# Refining an antibody against glycine cleavage system H protein

A lysine at the tip of a hairpin is the signature residue of bacterial glycine cleavage system H protein, where it carries the lipoyl cofactor. The binder here is an antibody Fv, modelled against the surface around that lysine.

Target: MKYTEEHEWLRVEDDVVVVGITAHASEQLGDVVFVELPEVGTEVSKDDDAVVIESVKAASDILSPLDGEIVEVNEVLADEPGKVNEDPEGDAWFFKIKASDPSQMDDYMDEAAYKKFIG

Starting design: VH: QVQLVQSGPEVKKPGASVKVSCKASGYSIRLRYFSWVRQAPGQGLEWLGWIYAFRGETNYAQKFQGRVTMTTDTSTSTASMELRSLRSDDTAVYYCARIRILFGPKGPGDLPKLLDPWGQGTLVTVSS VL: DIQMTQSPVSLSASVGDRVTITCRASQSIGSNLNWYQQKPGRAPKLLIYYASRLHTGGPSRFSGRGSETEFSLTISSLQPEDFATYYCQQSYSDRWTFGQGTKLEIK

The two are predicted to dock like this:
Amino acid sequence: MKYTEEHEWLRVEDDVVVVGITAHASEQLGDVVFVELPEVGTEVSKDDDAVVIESVKAASDILSPLDGEIVEVNEVLADEPGKVNEDPEGDAWFFKIKASDPSQMDDYMDEAAYKKFIG
Amino acid sequence: QVQLVQSGPEVKKPGASVKVSCKASGYSIRLRYFSWVRQAPGQGLEWLGWIYAFRGETNYAQKFQGRVTMTTDTSTSTASMELRSLRSDDTAVYYCARIRILFGPKGPGDLPKLLDPWGQGTLVTVSS
Amino acid sequence: DIQMTQSPVSLSASVGDRVTITCRASQSIGSNLNWYQQKPGRAPKLLIYYASRLHTGGPSRFSGRGSETEFSLTISSLQPEDFATYYCQQSYSDRWTFGQGTKLEIK
Repeated sequence: MKYTEEHEWLRVEDDVVVVGITAHASEQLGDVVFVELPEVGTEVSKDDDAVVIESVKAASDILSPLDGEIVEVNEVLADEPGKVNEDPEGDAWFFKIKASDPSQMDDYMDEAAYKKFIG
Repeated sequence: QVQLVQSGPEVKKPGASVKVSCKASGYSIRLRYFSWVRQAPGQGLEWLGWIYAFRGETNYAQKFQGRVTMTTDTSTSTASMELRSLRSDDTAVYYCARIRILFGPKGPGDLPKLLDPWGQGTLVTVSS
Repeated sequence: DIQMTQSPVSLSASVGDRVTITCRASQSIGSNLNWYQQKPGRAPKLLIYYASRLHTGGPSRFSGRGSETEFSLTISSLQPEDFATYYCQQSYSDRWTFGQGTKLEIK
């Protein structure tokens, strides 16, 4: 499992990477009231906008951590955005991406490094 | 890739109003924040305010309170700023910029905010 | 409003030099400080955000540090394209403010 400095987690699942936000990020946001998911089939580059989350504090951008194609989105979040607070690292994944350059994962943190990064 | 394209230069007389528009290409602005910043000739950057497109919420710099109105039109992906009661010292390049709100590394409620990208700028000249 | 004071106002330097520009806030702003680069006739560009985070695609010779009231931007080995005006900006308060700018000129 890999982690970004933008508090995304990345899990390899067969030939795709599943992306969500960490519990740390979910706690920073507060109550999530709206999730705007990307369109399936969208081609993205690393650091392109992918998801928008509106919480009681603000509307924040979730960026794509990888170059690739969005192949699946978690549609339940559009109807039940509070799942991002309830199970951010499990059921509340945002999207699955088919990476065009899997080596981009090599620079991201493992869990130990991420825990040290957030303190 | 996000681009912000602004309306063309304006020449105005003192007392008039000007409306500068900023069109976001390649995406919806619905859940986005935009800021306006100006730069008088040979001077630094001066923040005018921001708007949240979805809810229409605005926050204006004290200096411009009462003279500035910011709006958005999500159907055309456009943010606009109107400055009223123009004076000669309002001569400046006016920039729009998208506000990005990201996650901070530590602590509750610490959401970094930054201006990226910026539009190309719109020169507004106020002269008699 | 929070005042942002940059130093120096201008400086001359040669290609290859190490350059440091400072920014002081009139009250604590945590790490809520951004740096922008502006070339003549061009819009500003984000360079550093949250005091020390290099914007994606930015040259690694740029680094930022500091917190609370004292911040700096360092260019480790100046390149010809780095001659520009640099602005710090706080995003801590409801009303954002910029420093007055630091013009970096070729010697």

Every structure and outcome below comes from computation, and none is measured in an experiment. Binder residues are marked heavy or light and numbered sequentially along each chain, not by an antibody scheme. Each mutant is built on, and compared with, the best design so far, called the template.

1. The first mutant combines heavy R55K and G104L, and it is predicted to bind the target worse. In CDR-H2, heavy Arg55 forms a salt bridge with target Glu54, which lysine hardly reaches. In CDR-H3, leucine loses the backbone hydrogen bonds from heavy Gly104 to target His7 and Gln28, perhaps because the loop needs glycine's flexibility. Either mutation could be responsible.

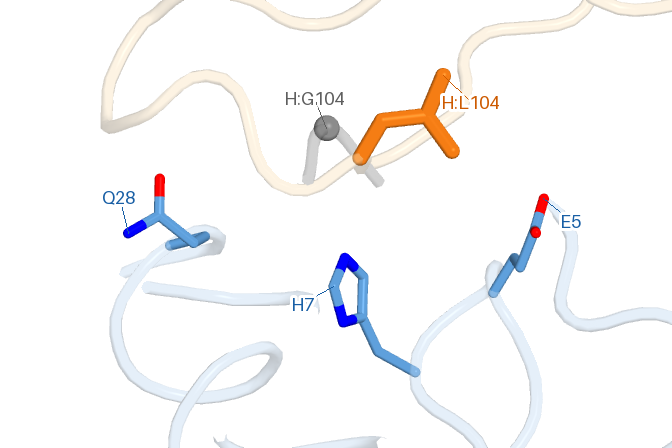
Heavy G104L, with the old residue in gray, the new one in orange, and target Glu5, His7 and Gln28 in blue. Each close-up shows one of several predicted models, with close polar atoms joined by dashes; the text goes by what most predictions agree on, which may be fewer bonds.

2. After heavy Y33L, the binder is expected to bind more loosely. Heavy Tyr33, in CDR-H1, rests against target Ala59 and hydrogen-bonds to its backbone. Leucine is shorter, has no hydroxyl and only grazes that alanine, which probably explains the decline.

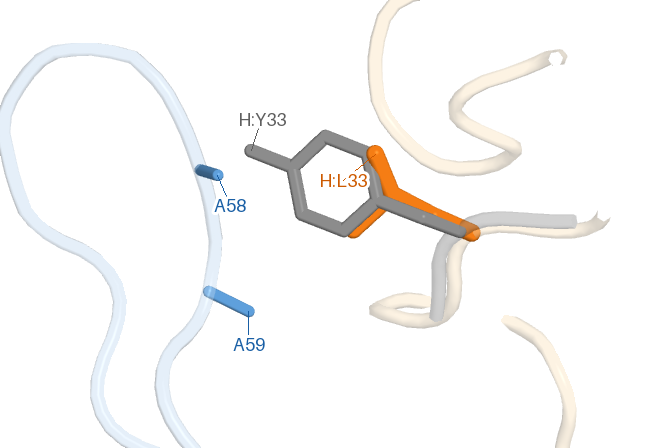
Heavy Y33L beside target Ala58 and Ala59.

3. The predicted affinity conferred by heavy Y27P and Y33D trails that of the template. Proline gives up heavy Tyr27's faint contact with target Asp49, while aspartate, like leucine before it, loses the hold on target Ala59. Heavy Leu31 and Tyr52 also shed contacts. The result fits a need for tyrosine at heavy position 33, although the proline may also disturb CDR-H1.

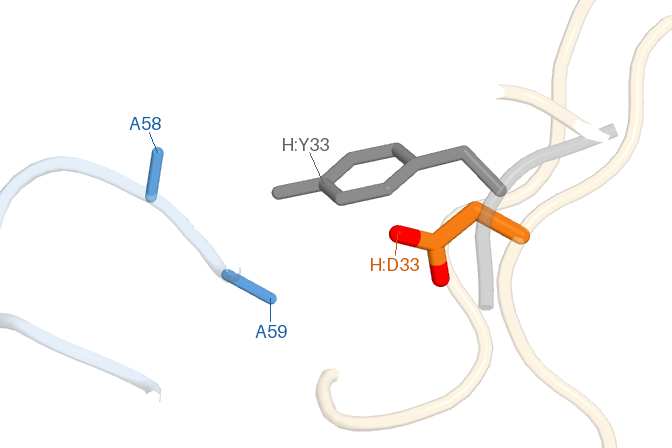
Heavy Y33D beside target Ala58 and Ala59.

4. The mutant with heavy L31Q and I101V is modelled as roughly equivalent to the template and is not kept. Glutamine retains heavy Leu31's contact with target Phe34 but lets go of Glu36 and Val52. At heavy position 101, packing shifts from target Ala58 to Ser60, and the main-chain hydrogen bond with Asp61 survives. Both sites seem tolerant, unless their effects cancel.

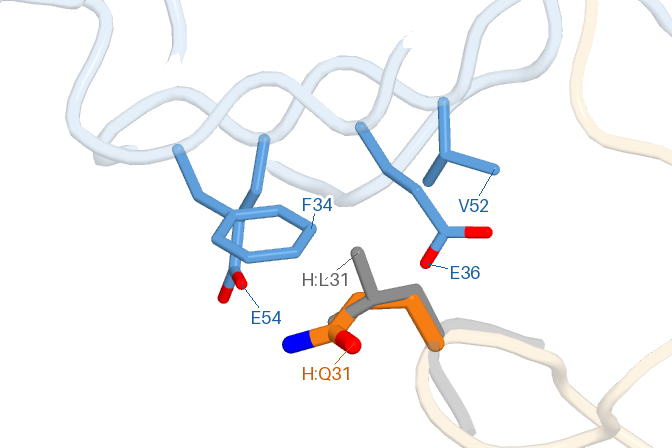
Heavy L31Q with target Phe34, Glu36, Val52 and Glu54.

5. Here is the prediction for heavy G107N: it binds the target far better. Heavy Gly107's backbone hydrogen bond to target Gln28 gives way to a glancing contact. Elsewhere, heavy Pro108 settles against target His7 and His24, and heavy Ile101 adds a backbone hydrogen bond to target Asp61. The benefit may therefore come from reseating CDR-H3. This mutant becomes the template.

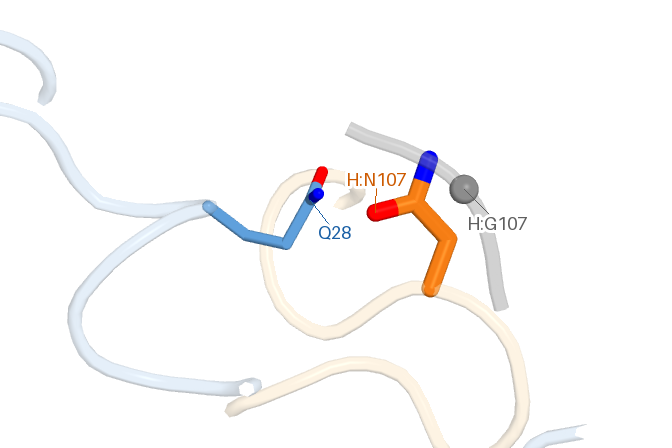
Heavy G107N near target Gln28, with the old binder laid onto the new pose.

6. After heavy I101V alone, the binder is expected to bind much as before, so the template stays. Valine, one carbon smaller, again lies against target Ser60 instead of Ala58. The hydrogen bonds to target Asp61 persist, and since they use the binder's backbone, the trim plausibly matters little.

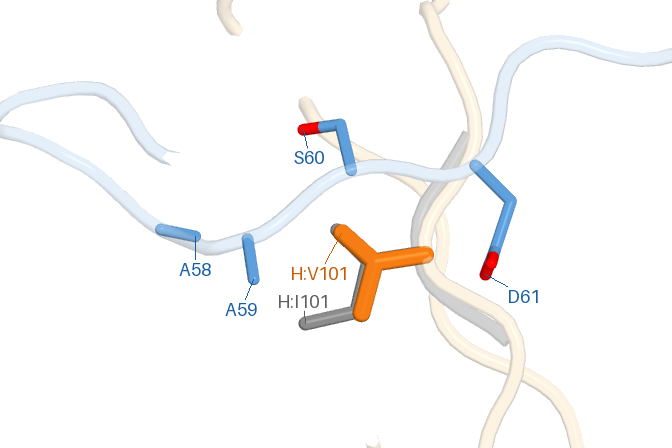
Heavy I101V alongside target Ala58, Ser60 and Asp61.

7. The computed affinity with heavy F103Y falls far below the template's. Heavy Phe103 fills a largely nonpolar pocket lined by target His7, Ile21, Ala25, Leu29, Ile53, Ser60 and Ile62. Tyrosine loses touch with Ile21, Ile53 and Ser60 in that pocket, and heavy Ile101 drops a hydrogen bond to target Asp61. The added hydroxyl probably lacks room or is costly to bury.

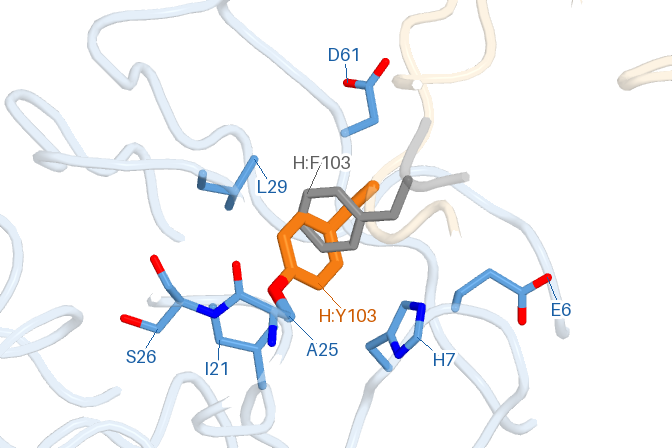
Heavy F103Y among target His7, Ile21, Ala25 and Leu29.

8. The mutant carrying heavy L111R and L114M is modelled as an improved binder and becomes the template. Where heavy Leu111 leans on target Lys57, the hairpin lysine, arginine hydrogen-bonds to target Ser60 and the Ala59 backbone. Heavy position 114 has no lasting target contact with either side chain. Heavy Arg100 and Leu102 gain packing against target Asp61, while heavy Arg32 loses its salt bridges and heavy Tyr33 its hydrogen bond. Arginine's long, polar reach is a plausible cause, but neither mutation is tested alone.

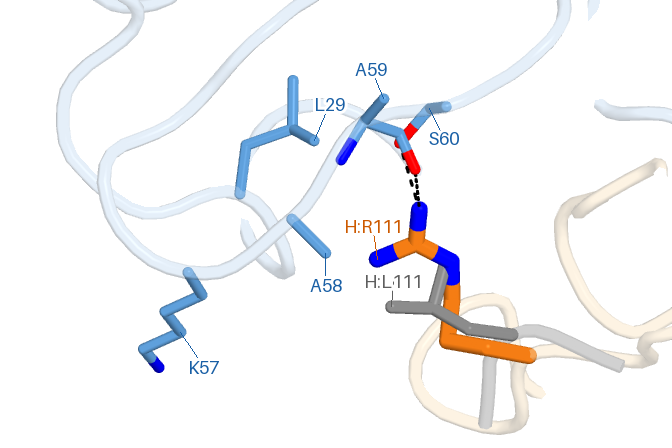
Heavy L111R with target Lys57, Ala58, Ala59 and Ser60.

9. For heavy I101V together with P112I, the prediction is better binding, and both are carried forward. Valine adds packing against target Ser60 and keeps the bonds to Asp61. Neither residue at heavy position 112 steadily touches the target. Among other shifts, heavy Tyr33 regains its bond to target Ala59, and heavy Gln1 bonds to the backbone of target Asp49. Since I101V alone is neutral on an earlier template, removing the proline may help the loop settle, but that effect is not isolated.

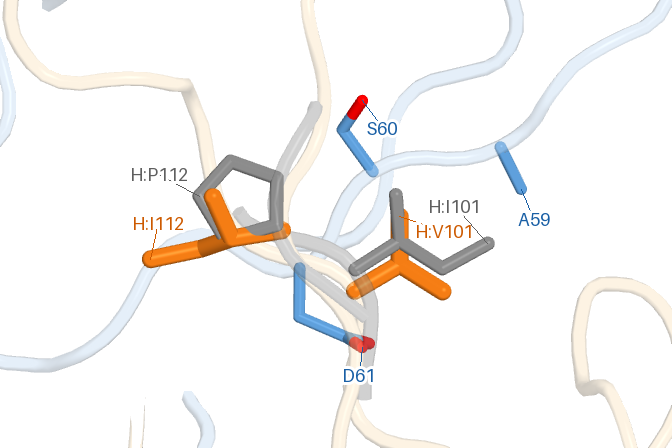
Heavy I101V and P112I with target Ala59, Ser60 and Asp61.

10. After heavy P105Y, predicted binding is about unchanged, and the template stands. Tyrosine preserves proline's backbone hydrogen bond to target His7 and adds packing against Glu5, Glu6 and Phe117. However, heavy Gln1, Lys106 and Asn107 lose hydrogen bonds, which may offset the larger contact surface.

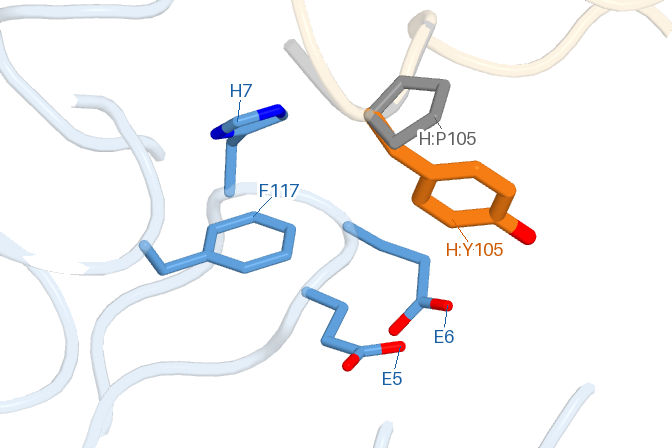
Heavy P105Y with target Glu5, Glu6, His7 and Phe117.

11. The modelled affinity conferred by light T56R roughly equals that of the template, so threonine stays. In CDR-L2, light Thr56 touches and hydrogen-bonds to target Asp47. Arginine keeps the packing but trades that bond for one to the backbone of target Lys46 and a salt bridge with Asp48. Heavy Arg100 meanwhile loses its bond to the target Asp47 backbone. The exchange appears to be an even one.

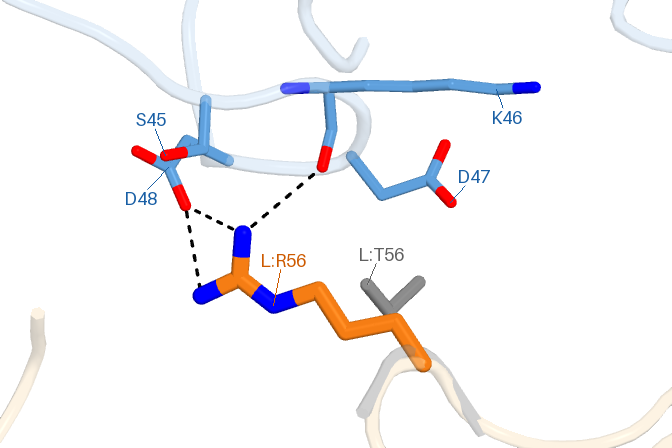
Light T56R beside target Lys46, Asp47 and Asp48.

12. Mutant heavy I99Y is predicted to be a severely compromised binder. Heavy Ile99 only brushes target Asp61, and tyrosine makes no stable target contact. Heavy Gln1 and Arg55 lose contacts while heavy Ser28 and Arg32 gain some, which does not explain so large a drop. A bulky ring may distort the base of CDR-H3.

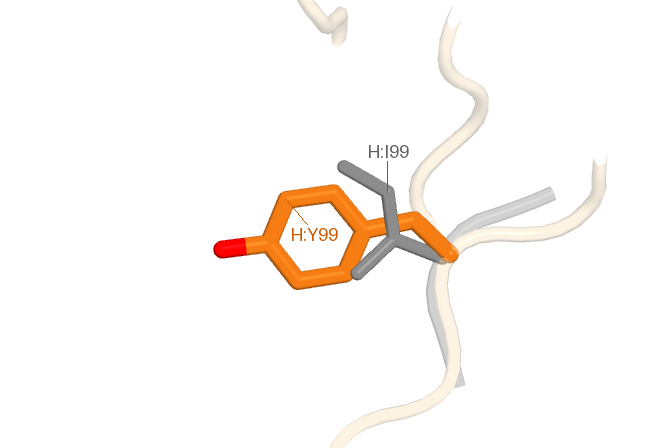
Heavy I99Y, with no target residue near enough to be drawn.

13. Here is the prediction for heavy R98I with light R53Y: it binds the target far worse. Isoleucine removes heavy Arg98's salt bridge with target Asp49, and tyrosine reduces light Arg53's salt bridge with target Glu5 to a hydrogen bond. Heavy Tyr33 also leaves target Ala59. Losing positive charge against this acidic surface is a likely cause, though each mutation's share is unknown.

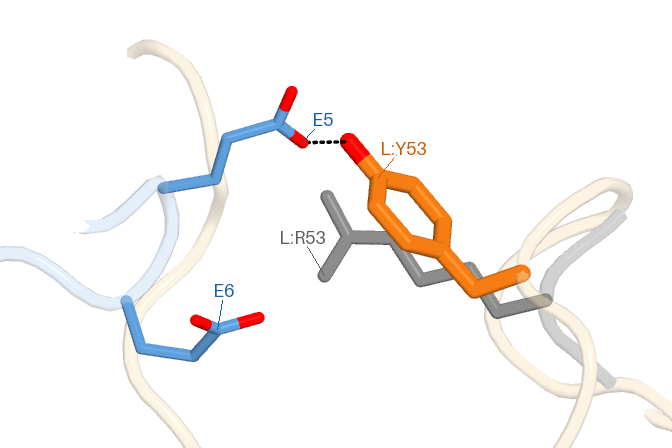
Light R53Y beside target Glu5 and Glu6.

14. After heavy K106A, the binder is expected to bind about as before, and the mutation is not kept. Heavy Lys106's hydrogen bonds with target His24 and the Phe117 backbone disappear, as does the bond from heavy Asn107 to target Gln28. These bonds seem to add little, perhaps because water readily replaces them.

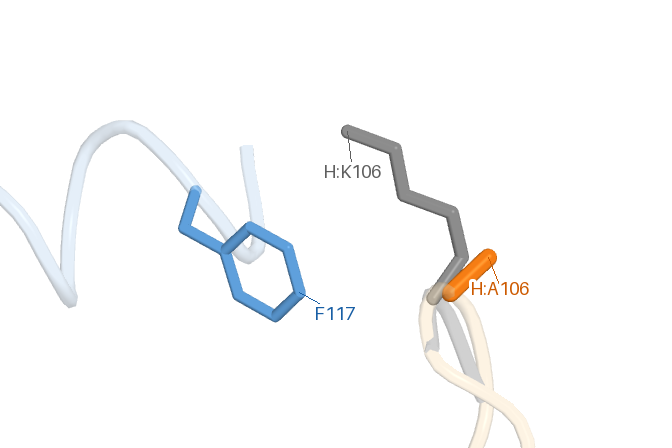
Heavy K106A near target Phe117.

The best design overall is mutant 9, which carries heavy I101V, G107N, L111R, P112I and L114M. It is predicted to bind far better than the starting design, and its interface is modelled with confidence.

Final design: VH: QVQLVQSGPEVKKPGASVKVSCKASGYSIRLRYFSWVRQAPGQGLEWLGWIYAFRGETNYAQKFQGRVTMTTDTSTSTASMELRSLRSDDTAVYYCARIRVLFGPKNPGDRIKMLDPWGQGTLVTVSS VL: DIQMTQSPVSLSASVGDRVTITCRASQSIGSNLNWYQQKPGRAPKLLIYYASRLHTGGPSRFSGRGSETEFSLTISSLQPEDFATYYCQQSYSDRWTFGQGTKLEIK

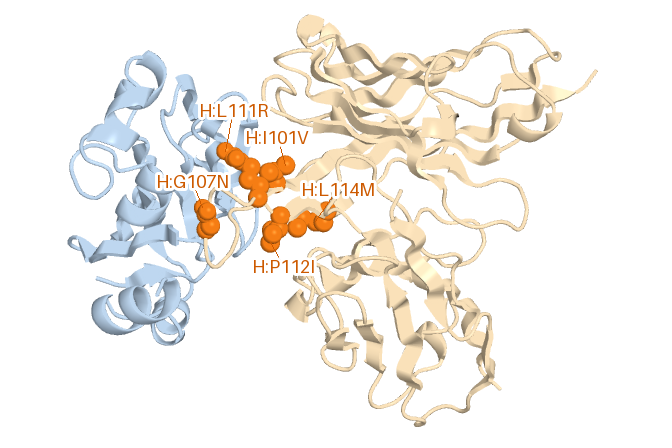
The final complex, with the target in pale blue, the binder in pale orange and the side chains that differ from the start as orange spheres.

## What this target wants from a binder

The predictions favor an interface centered on CDR-H3. Heavy Phe103 supplies a nonpolar ring for the target's pocket, and heavy position 101, as isoleucine or valine, pairs its backbone with target Asp61. Asparagine at heavy position 107 gives the clearest single gain, apparently by helping heavy Pro108 pack. Heavy Arg111, which bonds to target Ser55 and Ser60 in the final model, is favored together with heavy Met114, as is heavy Ile112 together with Val101.

Around that loop, the models favor heavy Tyr33 against target Ala59, and arginines facing carboxylates: heavy Arg55 at target Glu54, heavy Arg98 at target Asp49 and light Arg53 at target Glu5. The evidence for these arginines comes only from paired mutations.

The predictions argue against a hydroxyl on heavy Phe103, tyrosine at heavy position 99, smaller replacements for heavy Tyr33 and, less certainly, bulk in place of heavy Gly104. Extra contacts at heavy position 105 or light position 56 bring no predicted gain, so how the whole loop sits appears to matter more than contacts added at the rim.